Student: The target is a bacterial DUF218 domain-containing protein: MVLEGPRLEGFIVLGAPVNPQGKPGRVARLRLVHALNLWRQGGAHGYILLTGGQRPGTYISEAQAMAGYALAWAEESWGLDFRVHLTTRLIVEENSLNTAASARNTLVLVQDLSLKEVGLVSDSLHMRRAHHLFRRHFRHHPINLYPLPVPGVLKHYWQNRRYLWLSKMALREGGAWLKLLGHRALFWRRGLR

The starting nanobody, numbered sequentially along its chain, is: QVQLQESGGGLVQPGGSLRLSCAASGFTISKYFMSWVRQAPEKGLEWVSTINKDGDPGYYKDSVKGRFTVSRDNAKNTLYLQMNSLKPEDAAQYYCARERVRVASNPGEAKPLRGQGTQVTVSS

Predicted structure:
């Protein structure tokens, strides 16, 4: 039995590096399509908040690249009417160069829109750290944050024999966790004495 | 006043090429997602291509991918659609459009805007 959850008023989609053509890479595309499908299944009423800035050496922010892809994908998959509707629900947040910044900048947006029930979309490898960071920034606000992990990202890369990429992503997430834990430990020593 | 004006349509043989232009006035196109849409007689509007704000990755409907190229010249505030290898099914009234995609750092919501169109006819 699938329990019916609350209708989500917003979907935060975390960005990932863009490809050399300025389009979203595979990870960002999988996150985005998952969010679009969940958004439509819920009646297409909520906002889709795309977050991710412009990295050095690129000409487009991660959020902007996702927006262009989303509009094209919605047209091809669901037709012009849904594409037009999607333009009224997409919001591009492109000032965030890391996950913590995305949490801060999307919190402002969620508050400005008075959203209470918000999903956080990321892949399984990143979700635990992303959810931790977002909860830390959201916790003193009347906003319920729901993790919405993208199914099958690891299976997809395994089936496509991208084993080096999988190892790189696992090491990157482990390193990001160690940095976060180290920063907290240092902060606690300085702040609690 | 805020306005879009398309030009460059005309009659072309199958396999031929045309370049459509869309001049914008009253706003800066580099701040918006811009699109080309088309309408053939007795058919609904069909999306053709989109170009993102600030940058140039183009997105295309599958039926025109590889044949059409969207671009813009921000200094001239003008959007372009290069159409190559034209087919009879490409014959339509072509419109450029400003998309209604909101950017978080800009509290104003963009209104949808479309020009009056330019006719492309493909005949043998």
């Amino acid at each position: 039995m699938v329990l019916e959850g609350p209708r989500l008023e917003g979907f935060i989609v975390l960005g990932a590096p863009v490809n050399p053509q300025g389009k979203p890479g595979r990870v960002a595309r999988l996150r985005l399509v998952h969010a679009l499908n969940l958004w439509r299944q819920g009646g297409a009423h909520g906002y889709i908040l795309l977050t991710g800035g412009q990295r050095p050496g690129t000409y487009i922010s991660e959020a902007q690249a996702m927006a262009g892809y989303a509009l094209a994908w919605a047209e091809e998959s669901w037709g012009l009417d849904f594409r037009v509707h999607l333009t009224t629900r997409l919001i591009v947040e492109e000032n965030s160069l890391n996950t913590a910044a995305s949490a801060r900048n999307t919190l402002v947006l969620v508050q400005d829109l008075s959203l209470k029930e918000v999903g956080l979309v990321s892949d399984s490898l990143h979700m635990r750290r992303a959810h931790h960071l977002f909860r830390r920034h959201f916790r003193h606000h009347p906003i319920n944050l729901y993790p919405l992990p993208v199914p099958g990202v690891l299976k997809h890369y395994w089936q496509n024999r991208r084993y080096l990429w999988l190892s790189k992503m696992a090491l990157r997430e482990g390193g990001a966790w160690l940095k976060l834990l180290g920063h907290r430990a240092l902060f606690w020593r300085r702040g609690l004495r | 006043q805020v306005q879009l004006q398309e030009s460059g349509g005309g009659l072309v043989q199958p396999g031929g090429s045309l370049r459509l232009s869309c001049a914008a006035s009253g706003f800066t196109i580099s701040k918006y997602f811009m699109s080309w849409v088309r309408q053939a007689p007795e058919k609904g509007l069909e999306w053709v291509s989109t170009i993102n704000k600030d940058g140039d990755p183009g997105y295309y409907k599958d039926s025109v991918k590889g044949r059409f190229t969207v671009s813009r010249d921000n200094a001239k505030n003008t959007l372009y659609l290069q159409m190559n290898s034209l087919k009879p099914e490409d014959a339509a009234q072509y419109y450029c459009a400003r998309e209604r995609v909101r950017v978080a750092s800009n509290p104003g919501e963009a209104k949808p805007l479309r020009g009056q169109g330019t006719q492309v006819t493909v005949s043998s």

Tutor: All structures and changes in binding here are predicted, not measured.

Student: What does the first step, Y59->H/A104->L in the binder, do?

Tutor: Predicted binding is far weaker. Beforehand, binder Y59 in CDR2 lies against target K23, G68, Y69 and A72 and hydrogen-bonds to the A65 backbone, while A104 in CDR3 pairs its backbone with target V92. The variant cannot be placed reliably, and either mutation could be responsible.

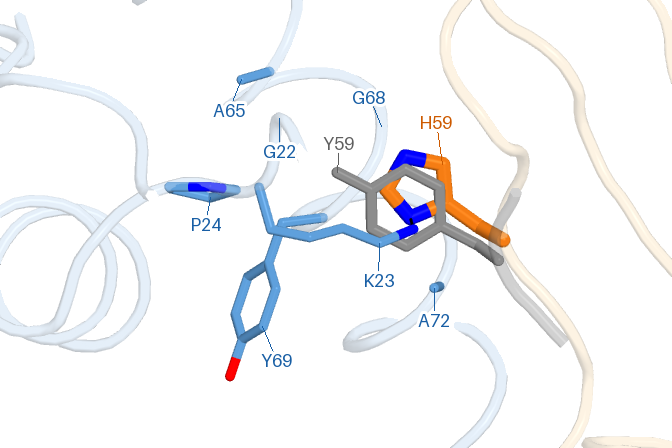
Binder Y59->H near target K23, G68, Y69 and A72, with the old side chain gray, the new one orange and target residues blue. The close-ups each come from a single predicted structure, whose polar contacts are dashed; the text follows the consensus of the predictions, so the two can differ.

Student: What about K53->R?

Tutor: It ranks better and becomes the working design. Arginine keeps this CDR2 position's contacts with target Q64 and its salt bridge to E94. Binder D54 gains hydrogen bonds to Q64, while binder N52, G58 and Y59 lose theirs to the target. Arginine's broader charged group may suit the site, though the contacts show a trade with no obvious gain.

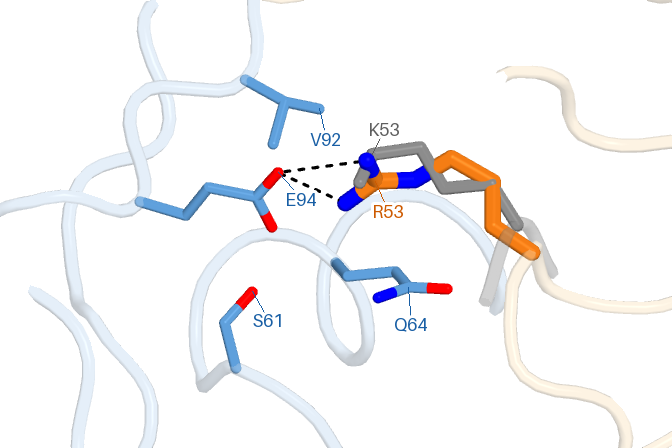
Binder K53->R beside target Q64 and E94.

Student: How does R53->P/Y59->F fare?

Tutor: It ranks far worse. Proline still touches target Q64, but with no charge or backbone NH it loses the E94 salt bridge and the Q64 hydrogen bond. Binder F59 stays in roughly the tyrosine's patch. The losses at 53 look the likelier cause, though the pair leaves that unproven.

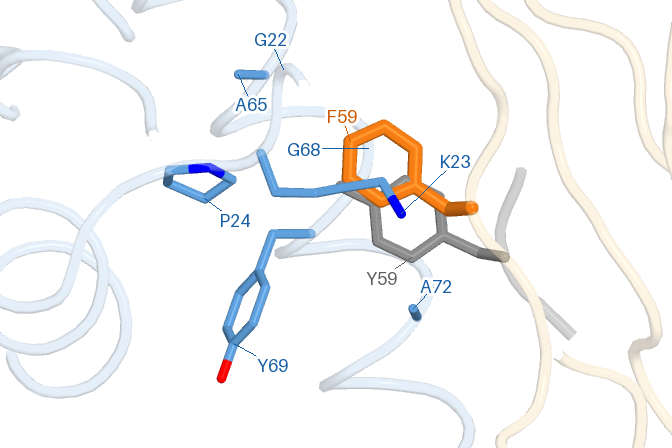
Binder Y59->F among target K23, A65, G68 and Y69.

Student: And A104->F?

Tutor: Binding is predicted to be much weaker. The backbone hydrogen bond to target V92 survives, as does packing against E93 and L109, and the ring also reaches V108. Those contacts don't explain the drop. Possibly a bulky side chain is hard to accommodate where the two backbones run so close.

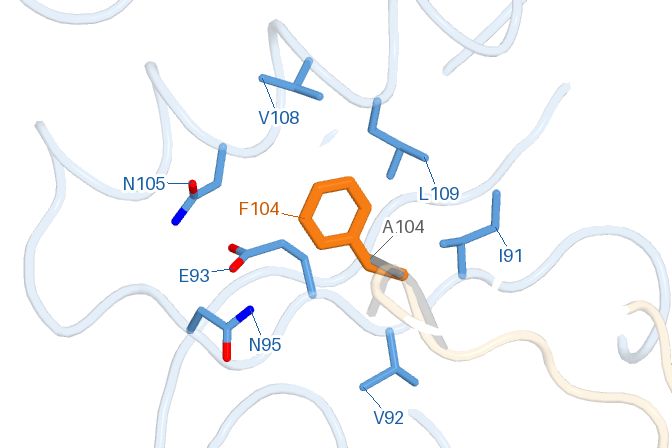
Binder A104->F with target V92, E93, V108 and L109.

Student: What happens with F33->V/Y59->F?

Tutor: That ranks worse. In the working design, F33 in CDR1 rests on target Q64, A67 and G68. The variant docks differently, with V33 only grazing target T88 and F59 moving to target L80, D81 and V84. The original aromatics may help set the orientation, but their roles aren't separated here.

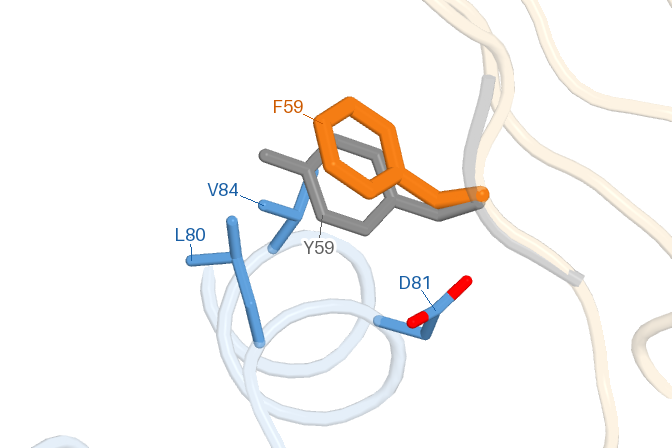
Binder Y59->F near target L80, D81 and V84, with the old binder laid onto the new pose.

Student: What does A104->V give?

Tutor: Weaker predicted binding, though less severely than with phenylalanine. Valine retains alanine's contacts with target V92, E93 and L109, and binder G58 and Y59 even regain hydrogen bonds. Again the contacts offer no explanation, but the trend suggests that the cost at 104 grows with side-chain size.

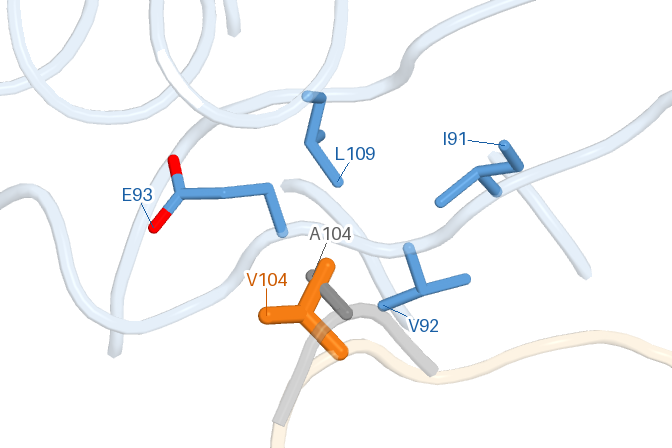
Binder A104->V beside target V92, E93 and L109.

Student: How about P57->V/G58->I?

Tutor: This step ranks far worse. In CDR2, P57 sits against target G22 and K23, and G58 just brushes K23. With both replaced, no dependable binding arrangement emerges. Glycine allows tight approaches and backbone shapes that isoleucine resists, which could matter here.

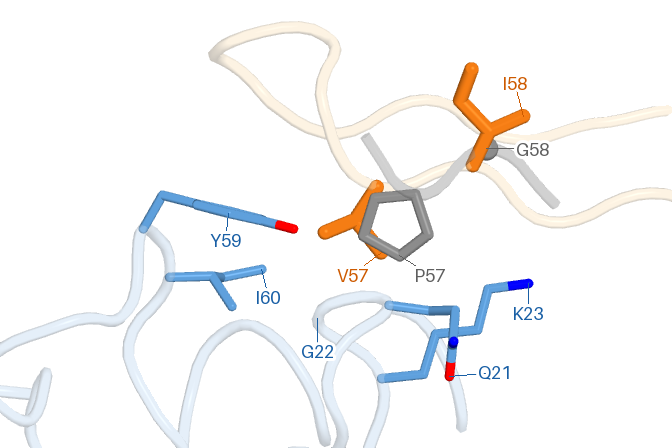
Binder P57->V/G58->I near target G22, K23, Y59 and I60.

Student: Where does S35->E/R100->D land?

Tutor: Far below the working design. Binder S35 lies at the edge of contact with target R83, and R100 in CDR3 leans on target T88. Glutamate might seem a natural partner for R83, yet the variant has no credible placement. The added negative charge may be poorly accommodated at either site.

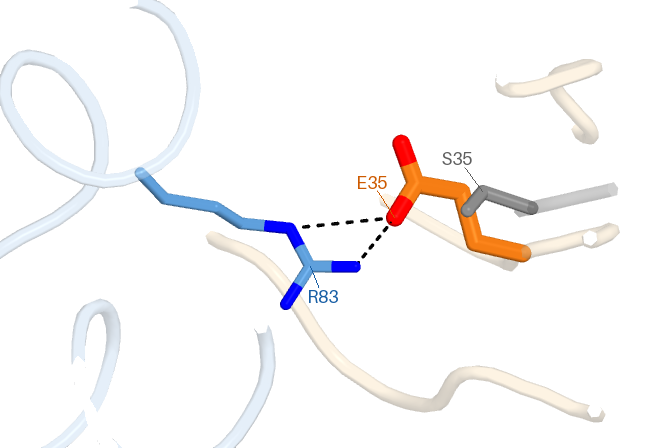
Binder S35->E beside target R83.

Student: What comes of F33->Y/R53->K?

Tutor: Predicted binding is far weaker. The binder shifts, so that Y33 hydrogen-bonds to target E75 and touches L80 and R83, while K53 has no lasting contact. Since lysine is compatible with the original pose in the starting design, the shift points to Y33. Its hydroxyl may fit badly against the target helix around A67.

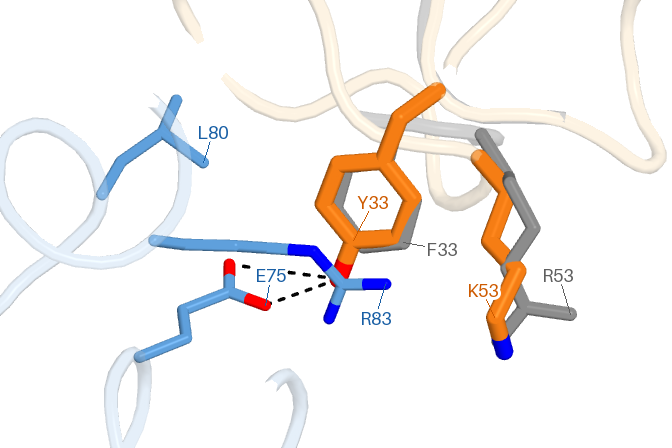
Binder F33->Y/R53->K with target E75, L80 and R83, the old binder laid onto the new pose.

Student: And F33->N/V101->Y?

Tutor: It ranks much worse. Binder F33 normally covers target Q64, A67 and G68, and V101 in CDR3 meets target T87 and L90. One mutation swaps a nonpolar ring for a small polar group, and the other adds bulk. Either could spoil the fit, but the variant's position is too uncertain to tell.

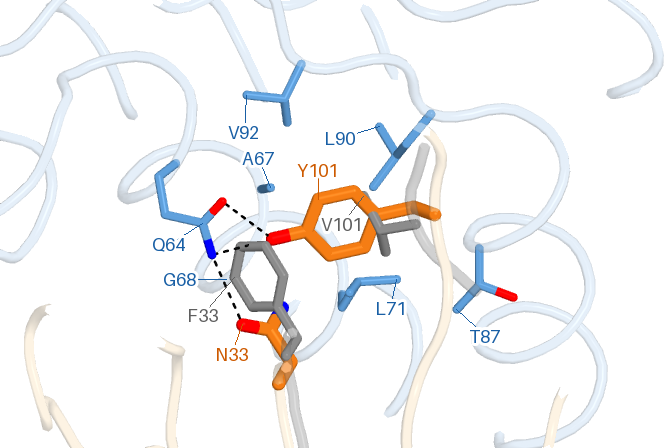
Binder F33->N/V101->Y with target Q64, A67, G68, T87 and L90.

Student: What is the result of R53->H/G58->W?

Tutor: A large fall in predicted binding, with no trustworthy pose. Histidine is shorter than arginine and mostly neutral, so it would probably give up the salt bridge to target E94. Tryptophan at binder 58 may also demand room that isn't there.

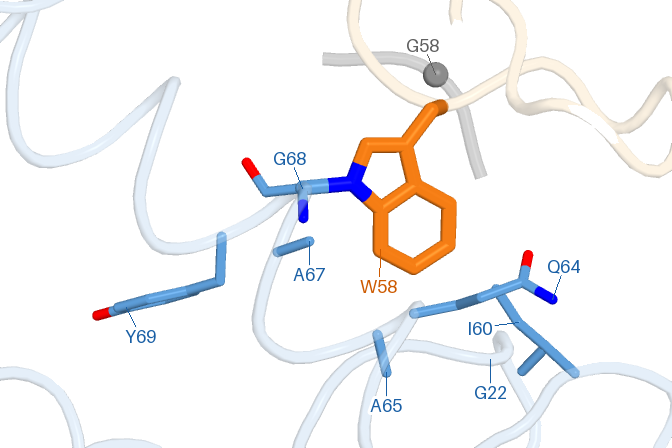
Binder G58->W near target G22, I60, Q64, A65 and G68.

Student: What does V101->I do?

Tutor: It ranks about the same, so the working design keeps valine. Isoleucine touches target L71 in place of T87 and L90, apparently exchanging one nonpolar contact patch for a comparable one.

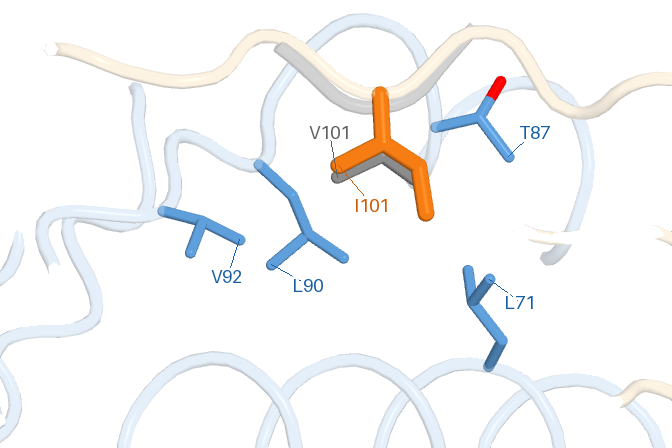
Binder V101->I among target L71, T87 and L90.

Student: And P57->L?

Tutor: Predicted binding is much weaker. Proline fits against the target loop at G22 and K23, whereas the leucine variant finds no convincing site. Leucine may reach too far for this spot, though there are no reliable new contacts to check that against.

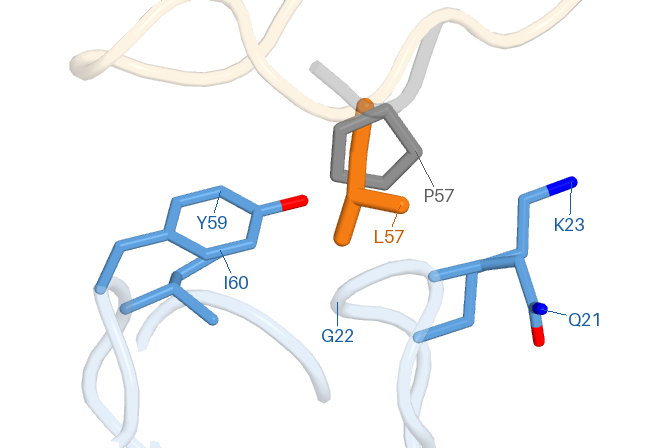
Binder P57->L near target G22, K23 and Y59, with the variant laid onto the earlier design's pose.

Student: How does N52->L/G55->T turn out?

Tutor: It ranks better, and both mutations join the working design. Binder N52 touches target I60 and Q64, whereas L52 lies along the helix at Q64 and G68. T55 lightly meets target Y59, I60 and Q64, where glycine has no steady contact.

Elsewhere, binder F33 reaches target L71, and R53 and G58 gain hydrogen bonds, while binder D54 loses its bonds to Q64 and V101 leaves target L90. More nonpolar coverage by CDR2 may be the benefit, but neither mutation can be credited alone.

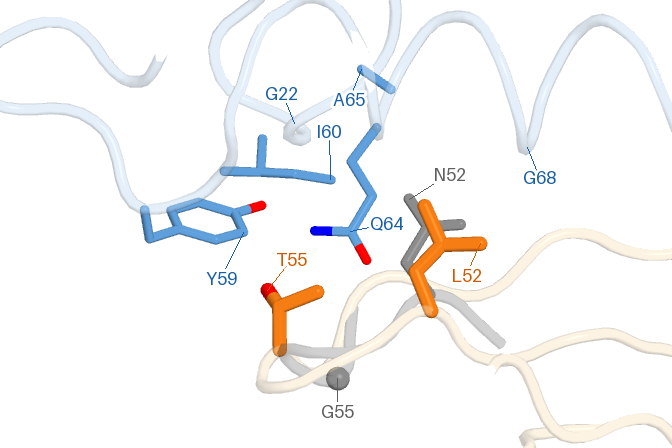
Binder N52->L/G55->T with target Y59, I60, Q64 and G68.

Student: What about S35->E by itself?

Tutor: It ranks far worse. Serine's marginal contact with target R83 gives way to a complex that can't be modelled with confidence, so this mutation is damaging even without R100->D. Binder T50 and E99 engage R83 in the starting design, and another acid may crowd them or repel E99.

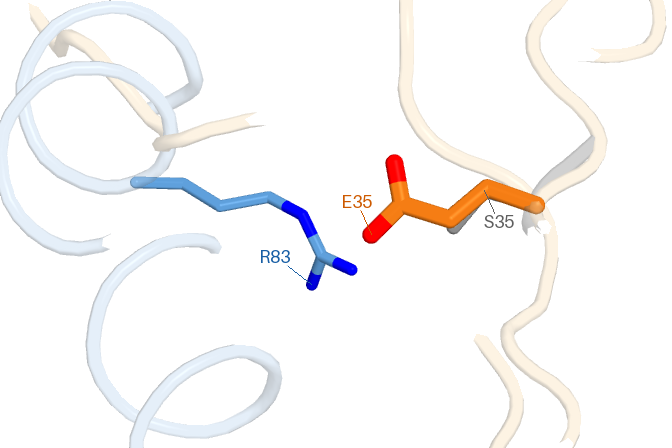
Binder S35->E beside target R83, with the variant laid onto the earlier design's pose.

Student: What follows from F33->L/R102->M?

Tutor: Far weaker predicted binding. Binder F33 spans target Q64, A67 and L71, while R102 lies over target I91 and pairs its backbone with V92. The variant has no well-defined pose. Methionine could in principle keep the backbone bond, so losing the ring is a plausible cause, but it isn't isolated.

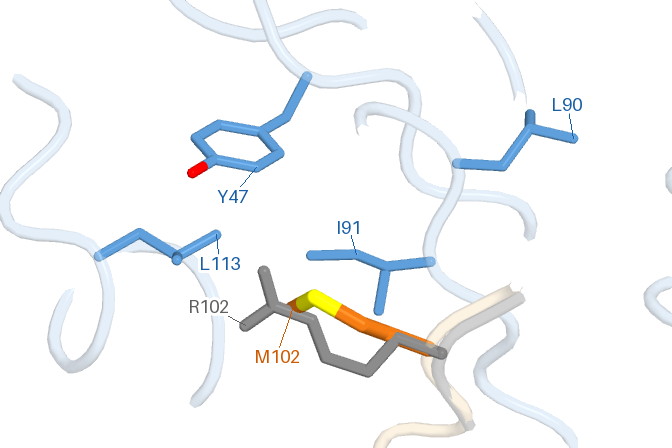
Binder R102->M near target Y47, L90, I91 and L113.

Student: How does R53->Q compare?

Tutor: It ranks worse. Arginine presses against target Q64, hydrogen-bonds to it and forms the salt bridge with E94, while glutamine merely skims Q64. Being polar seems insufficient here, and the site probably favors reach combined with positive charge.

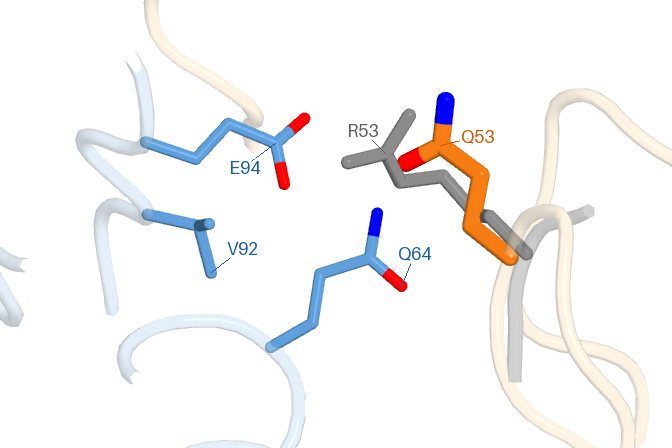
Binder R53->Q beside target Q64 and E94.

Student: And P57->V/R100->P?

Tutor: Predicted binding is far stronger, and this becomes the working design. Binder P57 by now rests on target Y59, and valine keeps that contact while adding G22 and K23. In CDR3, P100 meets target T87 where arginine meets T88. The binder's own Y59 loses a hydrogen bond to the target A65 backbone.

Compact valine may fill its niche better than leucine, and proline may stiffen CDR3 usefully, but their shares are unknown. The result also casts suspicion on G58->I in the earlier pairing with valine, although the background differs.

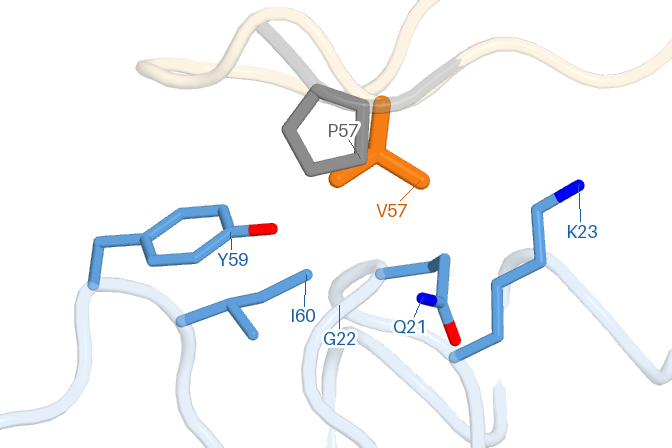
Binder P57->V among target G22, K23 and Y59.

Student: Which design is best overall?

Tutor: The one carrying N52->L/K53->R/G55->T/P57->V/R100->P. It ranks far better than the start and has a confidently predicted interface: QVQLQESGGGLVQPGGSLRLSCAASGFTISKYFMSWVRQAPEKGLEWVSTILRDTDVGYYKDSVKGRFTVSRDNAKNTLYLQMNSLKPEDAAQYYCAREPVRVASNPGEAKPLRGQGTQVTVSS

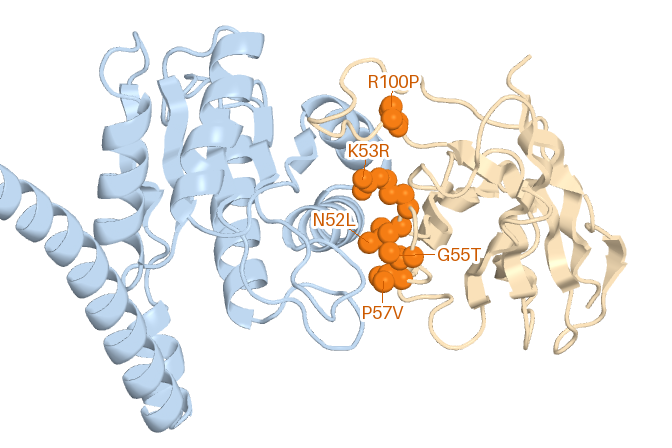
The whole final complex, with the target pale blue, the binder pale orange and side chains that differ from the start as orange spheres.

Student: So what does this target want from a binder?

Tutor: The predictions favor close, largely nonpolar coverage of the target helix from Q64 to A72, supplied by binder F33, W47, L52 and Y59. Beside it, they favor arginine at binder 53 to link target Q64 and E94, and compact T55 and V57 against the target's loops. Glycine looks worth keeping at 58, where its backbone bonds to target K23.

In CDR3, binder R102 and A104 pair their backbones with target V92, with alanine preferred over larger residues at 104. P100 sits against target T87, and position 101 accepts valine or isoleucine. Binder T50 and E99 hold target R83, and K61 pairs with target E75, though none of these, nor W47, is varied.

The predictions argue against glutamate at binder 35, leucine at 57, bulk at 104 and loss of the positive charge at 53. Every step replacing binder F33, G58 or Y59 also ranks worse, but always alongside another mutation, so the case for keeping them is less direct.